# Editing a nanobody against ribosomal protein uL29

The target is the bacterial large ribosomal subunit protein uL29.

Target sequence: MKNYELREMDIAELKLQLQELNRTMFNLRYQKITNRLENNLRIRDVRREIARVNTIITEKTKSVERKA

Starting nanobody, numbered sequentially along the chain: QVQLVESGGGLVQAGGSLRLSCAVSGRIDSLFAMGWFRQAPGKEREFVAGIGLSIGYTYVADSAKGRFTISRDNAKNSVYLQMDSLKPEDTALYYCAATESPYISGRRTASGYDYWGQGTQVTVSS

Predicted starting complex, target first:
């Protein structure tokens, strides 16, 4: 688990990474439908990374709100 | 199952420009990101620039920011590093790298990448 690197990114960068991950998920689901997906665990891994990125965005948003 | 071939290296005067190319073949649809690394004599391999292969999000090392641009051409299955305002300090063997890892962590380190090219030499004279 390498959350350290994600926590060093600002919210704007994390949102761009989330867009990249969401498109990746779409592509993987398409590969599964067309029987081209050789490793079904890839979908699980990307879902977990999306959840991780969303958690960190929420944490950073709440931290900014409290300091204000 | 992925092959990477770099080209475009050479000798250039300080202040000049070069464009490196990385041709990708094999199981390209298994890749999540690609990047460029460099290694000068006596130094460790260092991250230069990377690109995500879904929407093309790019990220560049601080030492290269404003001078180097990474891009890709899906039609040619190639990734490029445009290097402007070159300095003697940019002299190194430049490697193309690619990863099958979906994780964003580690994309700025060599250990995060699964496939590597042989490298192309860039030499910047003063």
């Amino acid at each position: 688990m390498k959350n350290y690197e994600l926590r060093e990114m600002d919210i704007a960068e994390l949102k761009l990474q989330l867009q990249e991950l969401n498109r990746t998920m779409f592509n993987l689901r398409y590969q599964k439908i067309t029987n081209r997906l050789e490793n079904n665990l890839r979908i699980r891994d990307v879902r977990r990374e999306i959840a991780r990125v969303n958690t960190i965005i929420t944490e950073k948003t709440k931290s900014v709100e409290r300091k204000a | 199952q992925v092959q990477l071939v770099e080209s475009g290296g050479g000798l250039v005067q300080a202040g000049g420009s070069l464009r490196l190319s990385c041709a990708v073949s094999g199981r390209i649809d298994s890749l999540f990101a690609m990047g460029w690394f460099r290694q000068a004599p006596g130094k460790e391999r260092e991250f230069v620039a990377g690109i995500g292969l879904s929407i093309g999000y790019t990220y560049v090392a601080d030492s290269a920011k404003g001078r180097f641009t990474i891009s890709r051409d899906n039609a040619k299955n190639s990734v490029y590093l445009q290097m402007d305002s070159l300095k003697p300090e940019d002299t190194a063997l430049y490697y193309c790298a690619a990863t099958e890892s979906p994780y964003i962590s580690g994309r700025r380190t060599a250990s995060g990448y699964d496939y590597w090219g042989q490298g192309t030499q860039v030499t910047v004279s003063s």

Every structure and every verdict on binding here comes from computer prediction, and none has been measured.

## Y57K

The first mutant puts lysine in place of Tyr57 in the nanobody's CDR2. The tyrosine hydrogen-bonds to the target's Glu13 and lies against Leu16 and Gln17 on the same helix.

The mutant scores below the starting design and is set aside. It yields no reliable model of the complex, so the lysine's contacts are unknown. A positive charge might seem a good match for Glu13, but this particular design may depend on the ring to settle against the helix.

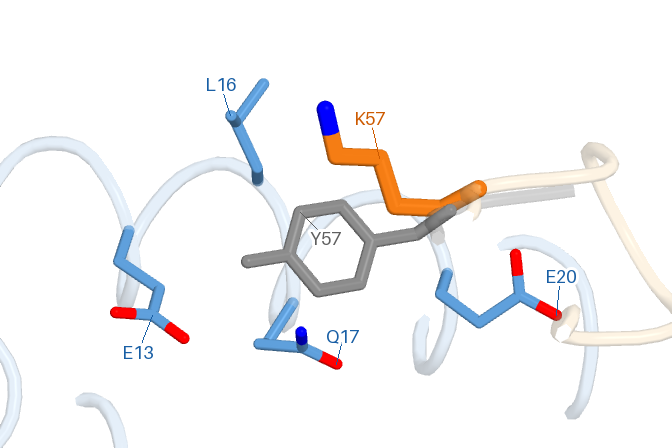
Y57K with the target's Glu13, Leu16, Gln17 and Glu20, showing the old side chain in gray, the new one in orange and target residues in blue. Throughout, dashed lines are the polar contacts of just the one model drawn; the text counts only contacts that most of the models share.

## P102V and T109Y

Two edits come together in CDR3. The nanobody's Pro102 rests against the target's Val46, while Thr109 only grazes the target's Glu5.

The pair is predicted to be advantageous, and both edits are carried forward. Val102 touches the target's Asp45 as well as Val46, and Tyr109 makes fuller contact with Glu5. The gain may come from covering more surface, though this mutant cannot show which edit is responsible.

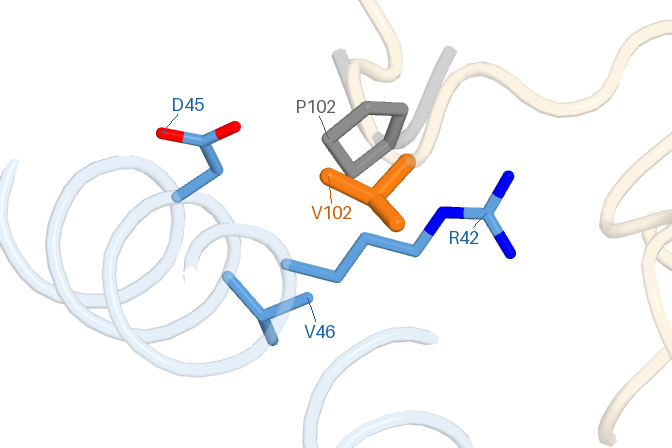
P102V beside the target's Arg42, Asp45 and Val46.

## Y57K

Lysine replaces the nanobody's Tyr57 again, now alongside Val102 and Tyr109. The tyrosine still hydrogen-bonds to the target's Glu13 and leans on Leu16 and Gln17.

This ranks worse than the best design so far, and tyrosine stays. Once more there is no dependable pose to inspect. The two CDR3 edits do not appear to have changed what this swap costs.

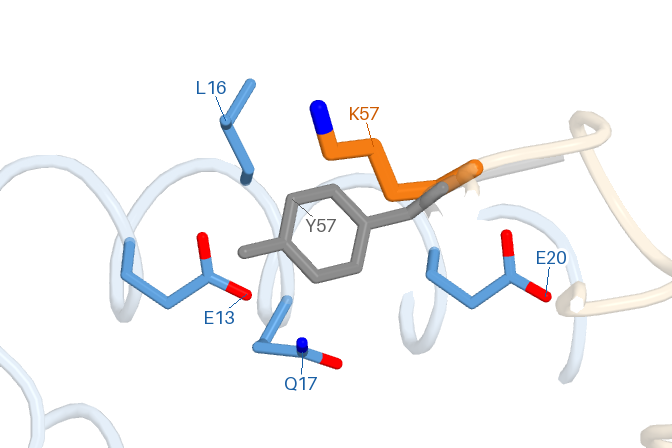
Y57K near the target's Glu13, Leu16, Gln17 and Glu20.

## Y103R

In CDR3, Tyr103 becomes arginine. The tyrosine forms a hydrogen bond with the target's Asp45 and lies along Asp45 and Glu49.

The edit is predicted to be tolerated, with essentially no change, and is not kept. Arg103 makes a salt bridge with Glu49 but also comes close to the target's positively charged Arg52. Elsewhere, the nanobody's Ser30 gains a backbone hydrogen bond with the target's Arg42, and Ser105 meets the target's Glu5. On a patch of mixed charge, attraction and repulsion may roughly cancel.

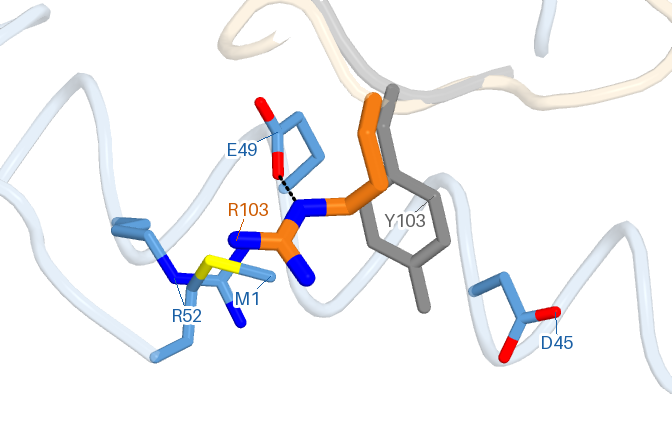
Y103R among the target's Met1, Asp45, Glu49 and Arg52.

## R107L

Leucine takes the place of Arg107 in CDR3. The arginine makes only glancing contact with the target's Glu5 and Glu20.

The mutant scores above the best design so far and takes over from it. Leu107 itself merely brushes the target's Gln17, and the larger changes lie elsewhere. The nanobody's Phe32 shifts from the target's Leu28 and Arg42 to Glu20 and Leu21. Its Ser30 gains a backbone hydrogen bond with Arg42, while its Leu53 loses one with Glu20. The benefit is probably indirect, with leucine letting the loops seat differently.

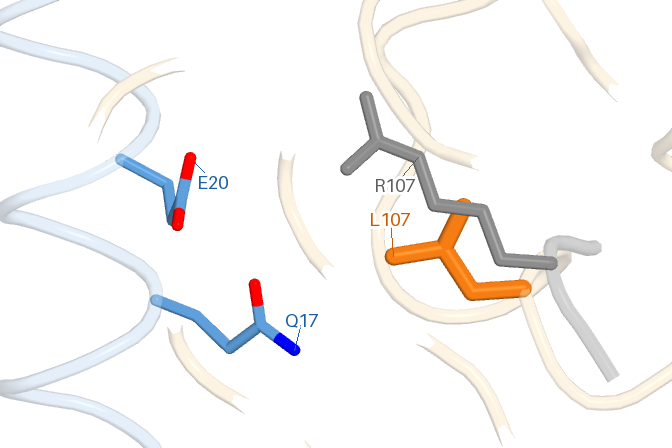
R107L next to the target's Gln17 and Glu20.

## S105L

This mutant exchanges Ser105 in CDR3 for leucine. The serine sits against Glu5 and Leu6, near the target's N-terminus.

The edit is predicted to be damaging and is dropped. Leu105 keeps the contact with Leu6 but loses Glu5. Although pairing two leucines looks attractive, a small polar side chain may fit this partly charged spot better.

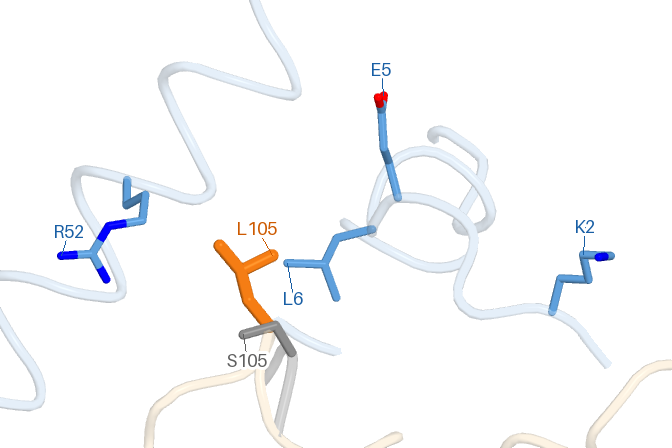
S105L with the target's Lys2, Glu5, Leu6 and Arg52.

## F32V and Y57K

Here Phe32 in CDR1 becomes valine and Tyr57 in CDR2 becomes lysine. The phenylalanine covers the target's Glu20, Leu21 and Thr24. The tyrosine now spans the target's Glu13, Leu16, Gln17 and Glu20, with a backbone hydrogen bond to Glu20.

The double mutant ranks far worse, and neither edit is adopted. No trustworthy pose emerges. Valine may be too short to fill the space the phenylalanine occupies against the helix, but this mutant alone cannot separate the two edits.

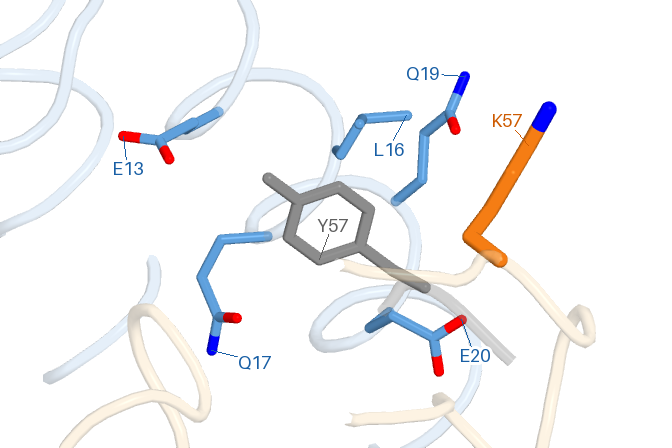
Y57K alongside the target's Glu13, Leu16, Gln17, Gln19 and Glu20.

## G52K and Y103N

Gly52 in CDR2 changes to lysine, and Tyr103 in CDR3 to asparagine. In the best design so far, the glycine is at the edge of contact with the target's Glu20, and the tyrosine only skims the target's Glu49 and Arg52.

Together the edits score far below that design and are discarded. The complex cannot be modelled with confidence. There may be no room for a long side chain at position 52, although the asparagine could also contribute.

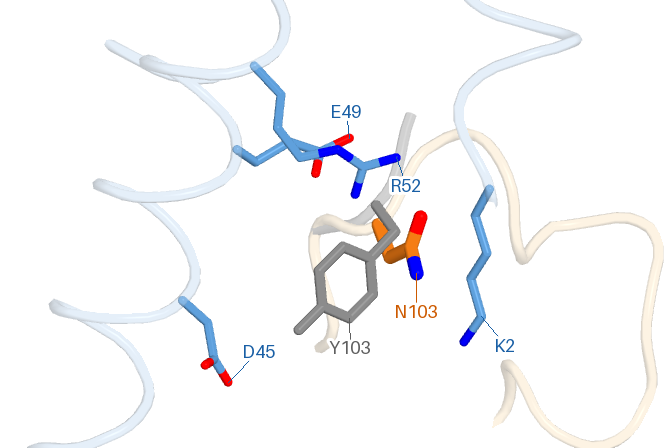
Y103N near the target's Lys2, Asp45, Glu49 and Arg52.

## L107F

Phenylalanine replaces the nanobody's Leu107, which lightly touches the target's Gln17.

The prediction is that this edit is severely damaging, so leucine remains. Phe107 presses more fully against Gln17. The nanobody's Tyr103 gains contact with the target's Glu49, and Ile104 trades its packing against Glu49 for the target's Val53. These contacts do not explain so large a drop, though the rigid ring may disturb the shape of CDR3.

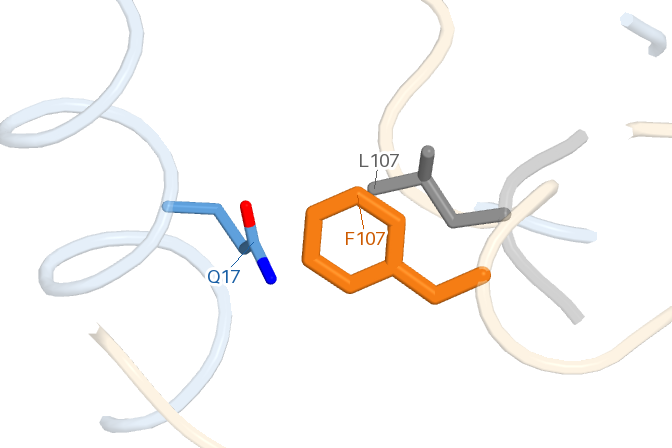
L107F beside the target's Gln17.

## R27S

In CDR1, Arg27 is shortened to serine. The arginine forms a salt bridge with Glu38 in a loop of the target.

The mutant ranks about level with the best design so far, which keeps its arginine. Ser27 has no consistent contact with the target. The salt bridge therefore seems to add little, as is common for charge pairs that water can readily reach.

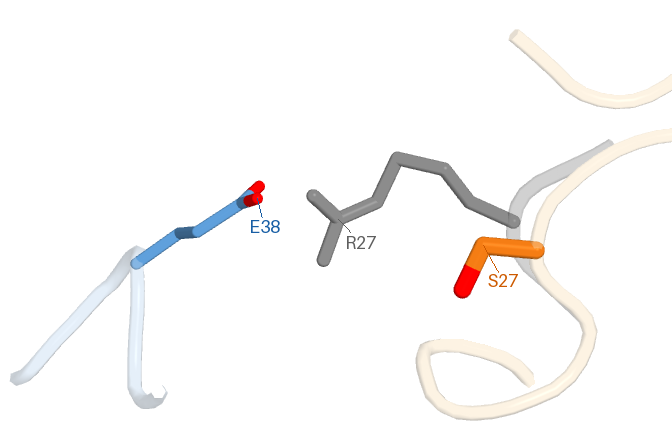
R27S with the target's Glu38.

## L107M

The nanobody's Leu107, with its faint contact to the target's Gln17, now becomes methionine.

This mutant scores below the best design so far and is not retained. Met107 makes no lasting contact with the target, although the nanobody's Tyr57 regains its hydrogen bond to the target's Glu13. Leucine has outranked arginine, phenylalanine and methionine here, suggesting that its compact, branched shape matters more than hydrophobicity alone.

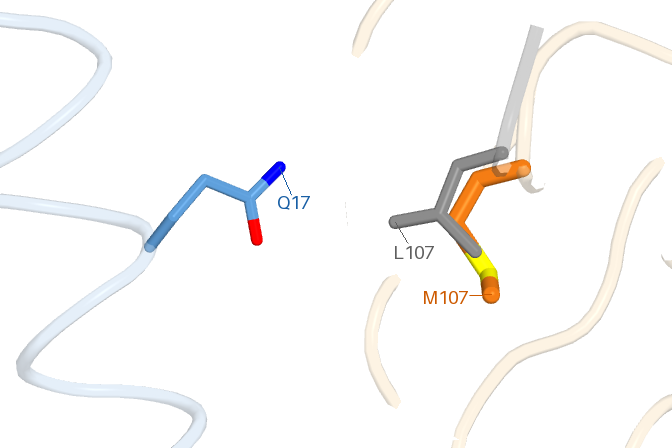
L107M near the target's Gln17.

## E100L

Glu100 in CDR3 is replaced with leucine. In the best design so far, its link to the target's Arg42 is a backbone hydrogen bond.

The swap is predicted to be neutral and is not carried forward. Leu100 preserves that bond and also lies against Arg42, while the nanobody's Ser105 picks up the target's Met1. A bond made through the backbone can survive a change of side chain, which may be why the charge is dispensable.

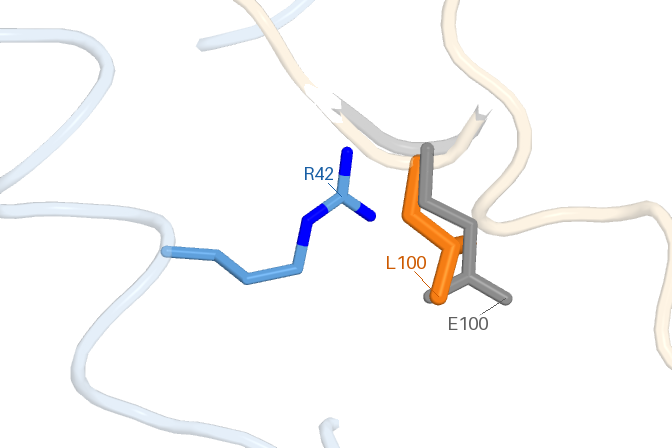
E100L next to the target's Arg42.

## G52H

Histidine is introduced at Gly52 in CDR2, where the glycine scarcely reaches the target's Glu20.

The mutant ranks far worse, with no credible pose, and glycine stays. This time the position is edited alone, and the result echoes the mutant that carried Lys52. A bulky side chain probably crowds the loop or alters the backbone shape with which CDR2 holds Glu20.

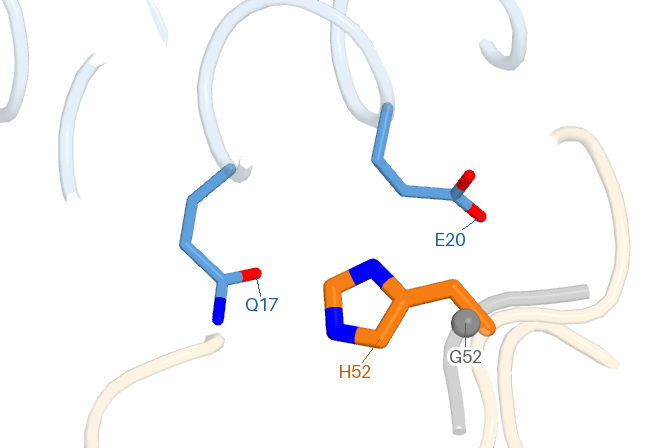
G52H with the target's Gln17 and Glu20.

## V102P

This edit restores the starting proline at position 102 of the nanobody. The valine there contacts the target's Asp45 and Val46.

The reversion scores about the same as the best design so far, so valine is left in place. Pro102 touches the same target residues, and either small nonpolar side chain seems adequate. This points to T109Y as the likelier source of the earlier paired gain, although R107L has since changed the context.

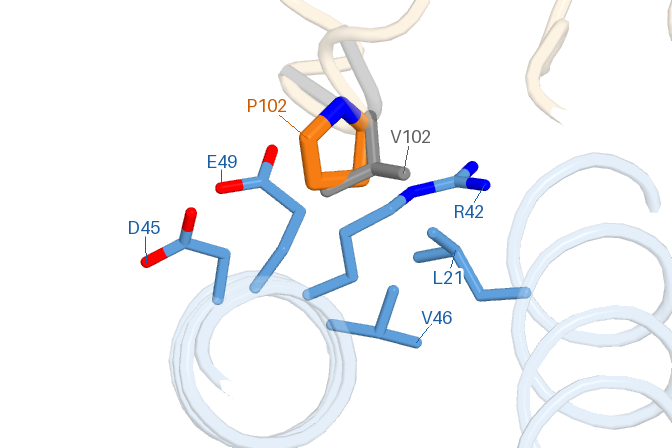
V102P among the target's Leu21, Arg42, Asp45, Val46 and Glu49.

## I55N

In CDR2, Ile55 becomes asparagine. The isoleucine lies across the target's Gln19, Glu20 and Arg23 and makes a backbone hydrogen bond with Glu20.

The edit is predicted to be highly damaging and is rejected. No firm pose is available to show why. These target residues have polar tips but nonpolar stems, and isoleucine probably covers the stems in a way that asparagine cannot.

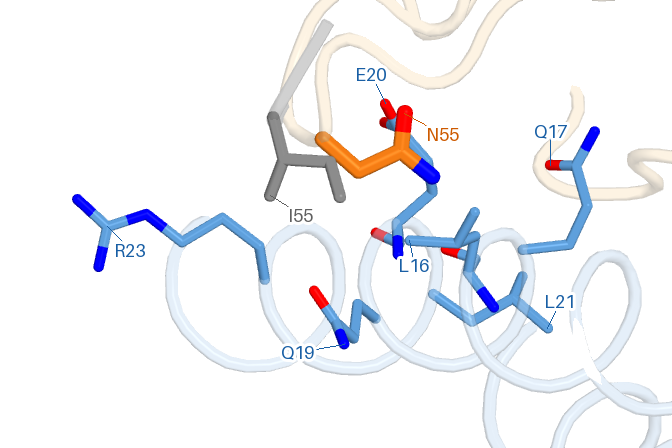
I55N, laid onto the earlier design's pose, with the target's Leu16, Gln17, Gln19, Glu20, Leu21 and Arg23.

## Y57K

Lysine replaces Tyr57 in the nanobody carrying Val102, Leu107 and Tyr109. The tyrosine contacts the target's Glu13, Leu16, Gln17 and Glu20, and bonds to Glu20 through the backbone.

The mutant scores far above the best design so far and replaces it. Lys57 lies against Leu16 and Glu20 and keeps the backbone bond. The nanobody's Tyr59 now reaches Gln17, and Ile104 exchanges its packing against the target's Glu49 for Val53. Lysine forms no salt bridge, but its slender chain and positive charge may suit this acidic stretch in the present pose.

The only sequence difference from the previous Y57K single mutant is R107L, so the benefit appears to depend on Leu107. The result also implicates F32V in the earlier double mutant, which differs from this one only at position 32.

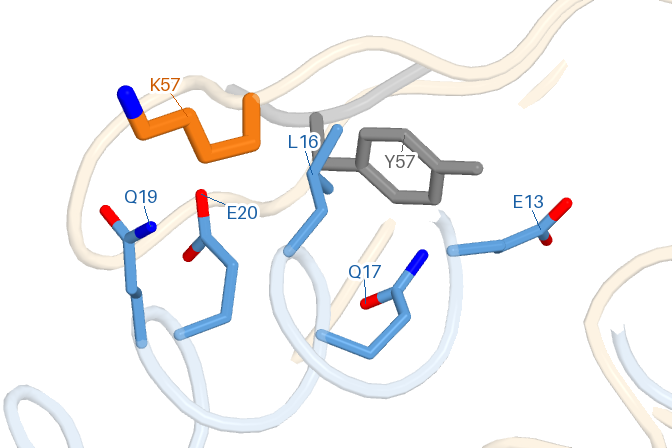
Y57K with the target's Glu13, Leu16, Gln17, Gln19 and Glu20.

## G106W and G112V

Two CDR3 glycines change together, Gly106 to tryptophan and Gly112 to valine. Gly106 just brushes the target's Tyr4, and Gly112 makes a backbone hydrogen bond with it.

The pair ranks far worse, and both glycines are retained. The complex has no convincing model. Added bulk could obstruct Tyr4 or prevent turns that glycine allows, but the effect cannot be assigned to either edit.

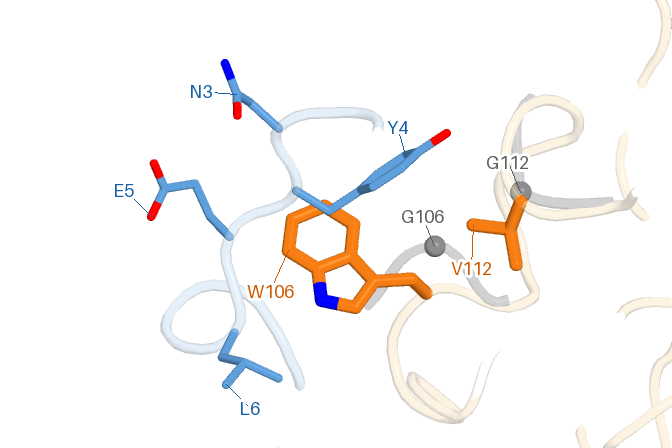
G106W and G112V, laid onto the earlier design's pose, near the target's Asn3, Tyr4, Glu5 and Leu6.

## The best design

The best design overall carries Y57K, P102V, R107L and T109Y. It ranks far better than the start, and its interface is predicted with confidence.

Final sequence: QVQLVESGGGLVQAGGSLRLSCAVSGRIDSLFAMGWFRQAPGKEREFVAGIGLSIGKTYVADSAKGRFTISRDNAKNSVYLQMDSLKPEDTALYYCAATESVYISGLRYASGYDYWGQGTQVTVSS

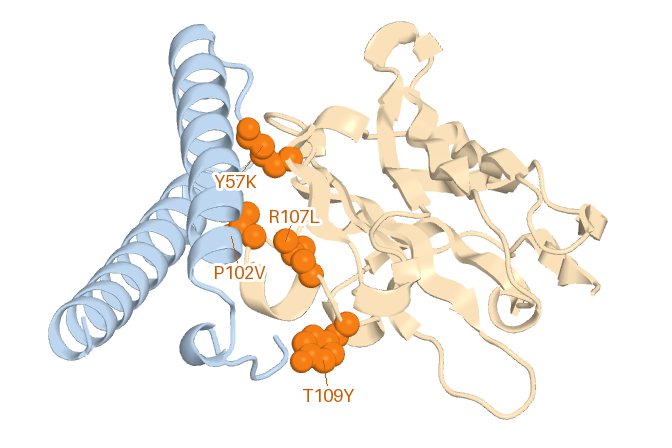
The final complex, with the target in pale blue, the nanobody in pale orange and the side chains that differ from the start as orange spheres.

## What the predictions favor against uL29

The modelled interface centers on the target helix around Glu20, which nanobody residues 54 to 57 hold through backbone hydrogen bonds. The predictions favor glycine at nanobody position 52, nonpolar isoleucine at 55 and a large ring at 32. They favor lysine at 57 only when leucine occupies 107, so an edit that fails in one design can be worth revisiting in another.

In CDR3, Ile104 sits among the target's Leu6, Met9, Gln17, Leu21 and Val53, and Arg108 forms a salt bridge with the target's Glu13, though neither is tested by an edit. The nanobody's Ser105, Tyr109, Ser111 and Gly112 gather around the target's Tyr4. The predictions prefer a small polar residue at 105 and support keeping tyrosine at 109. Position 102 accepts valine or proline, and the charge changes tried singly at 27, 100 and 103 make little difference.

The predictions argue against adding bulk at nanobody positions 52 and 105, shrinking Phe32, making Ile55 polar, replacing Leu107, or enlarging Gly106 and Gly112 together.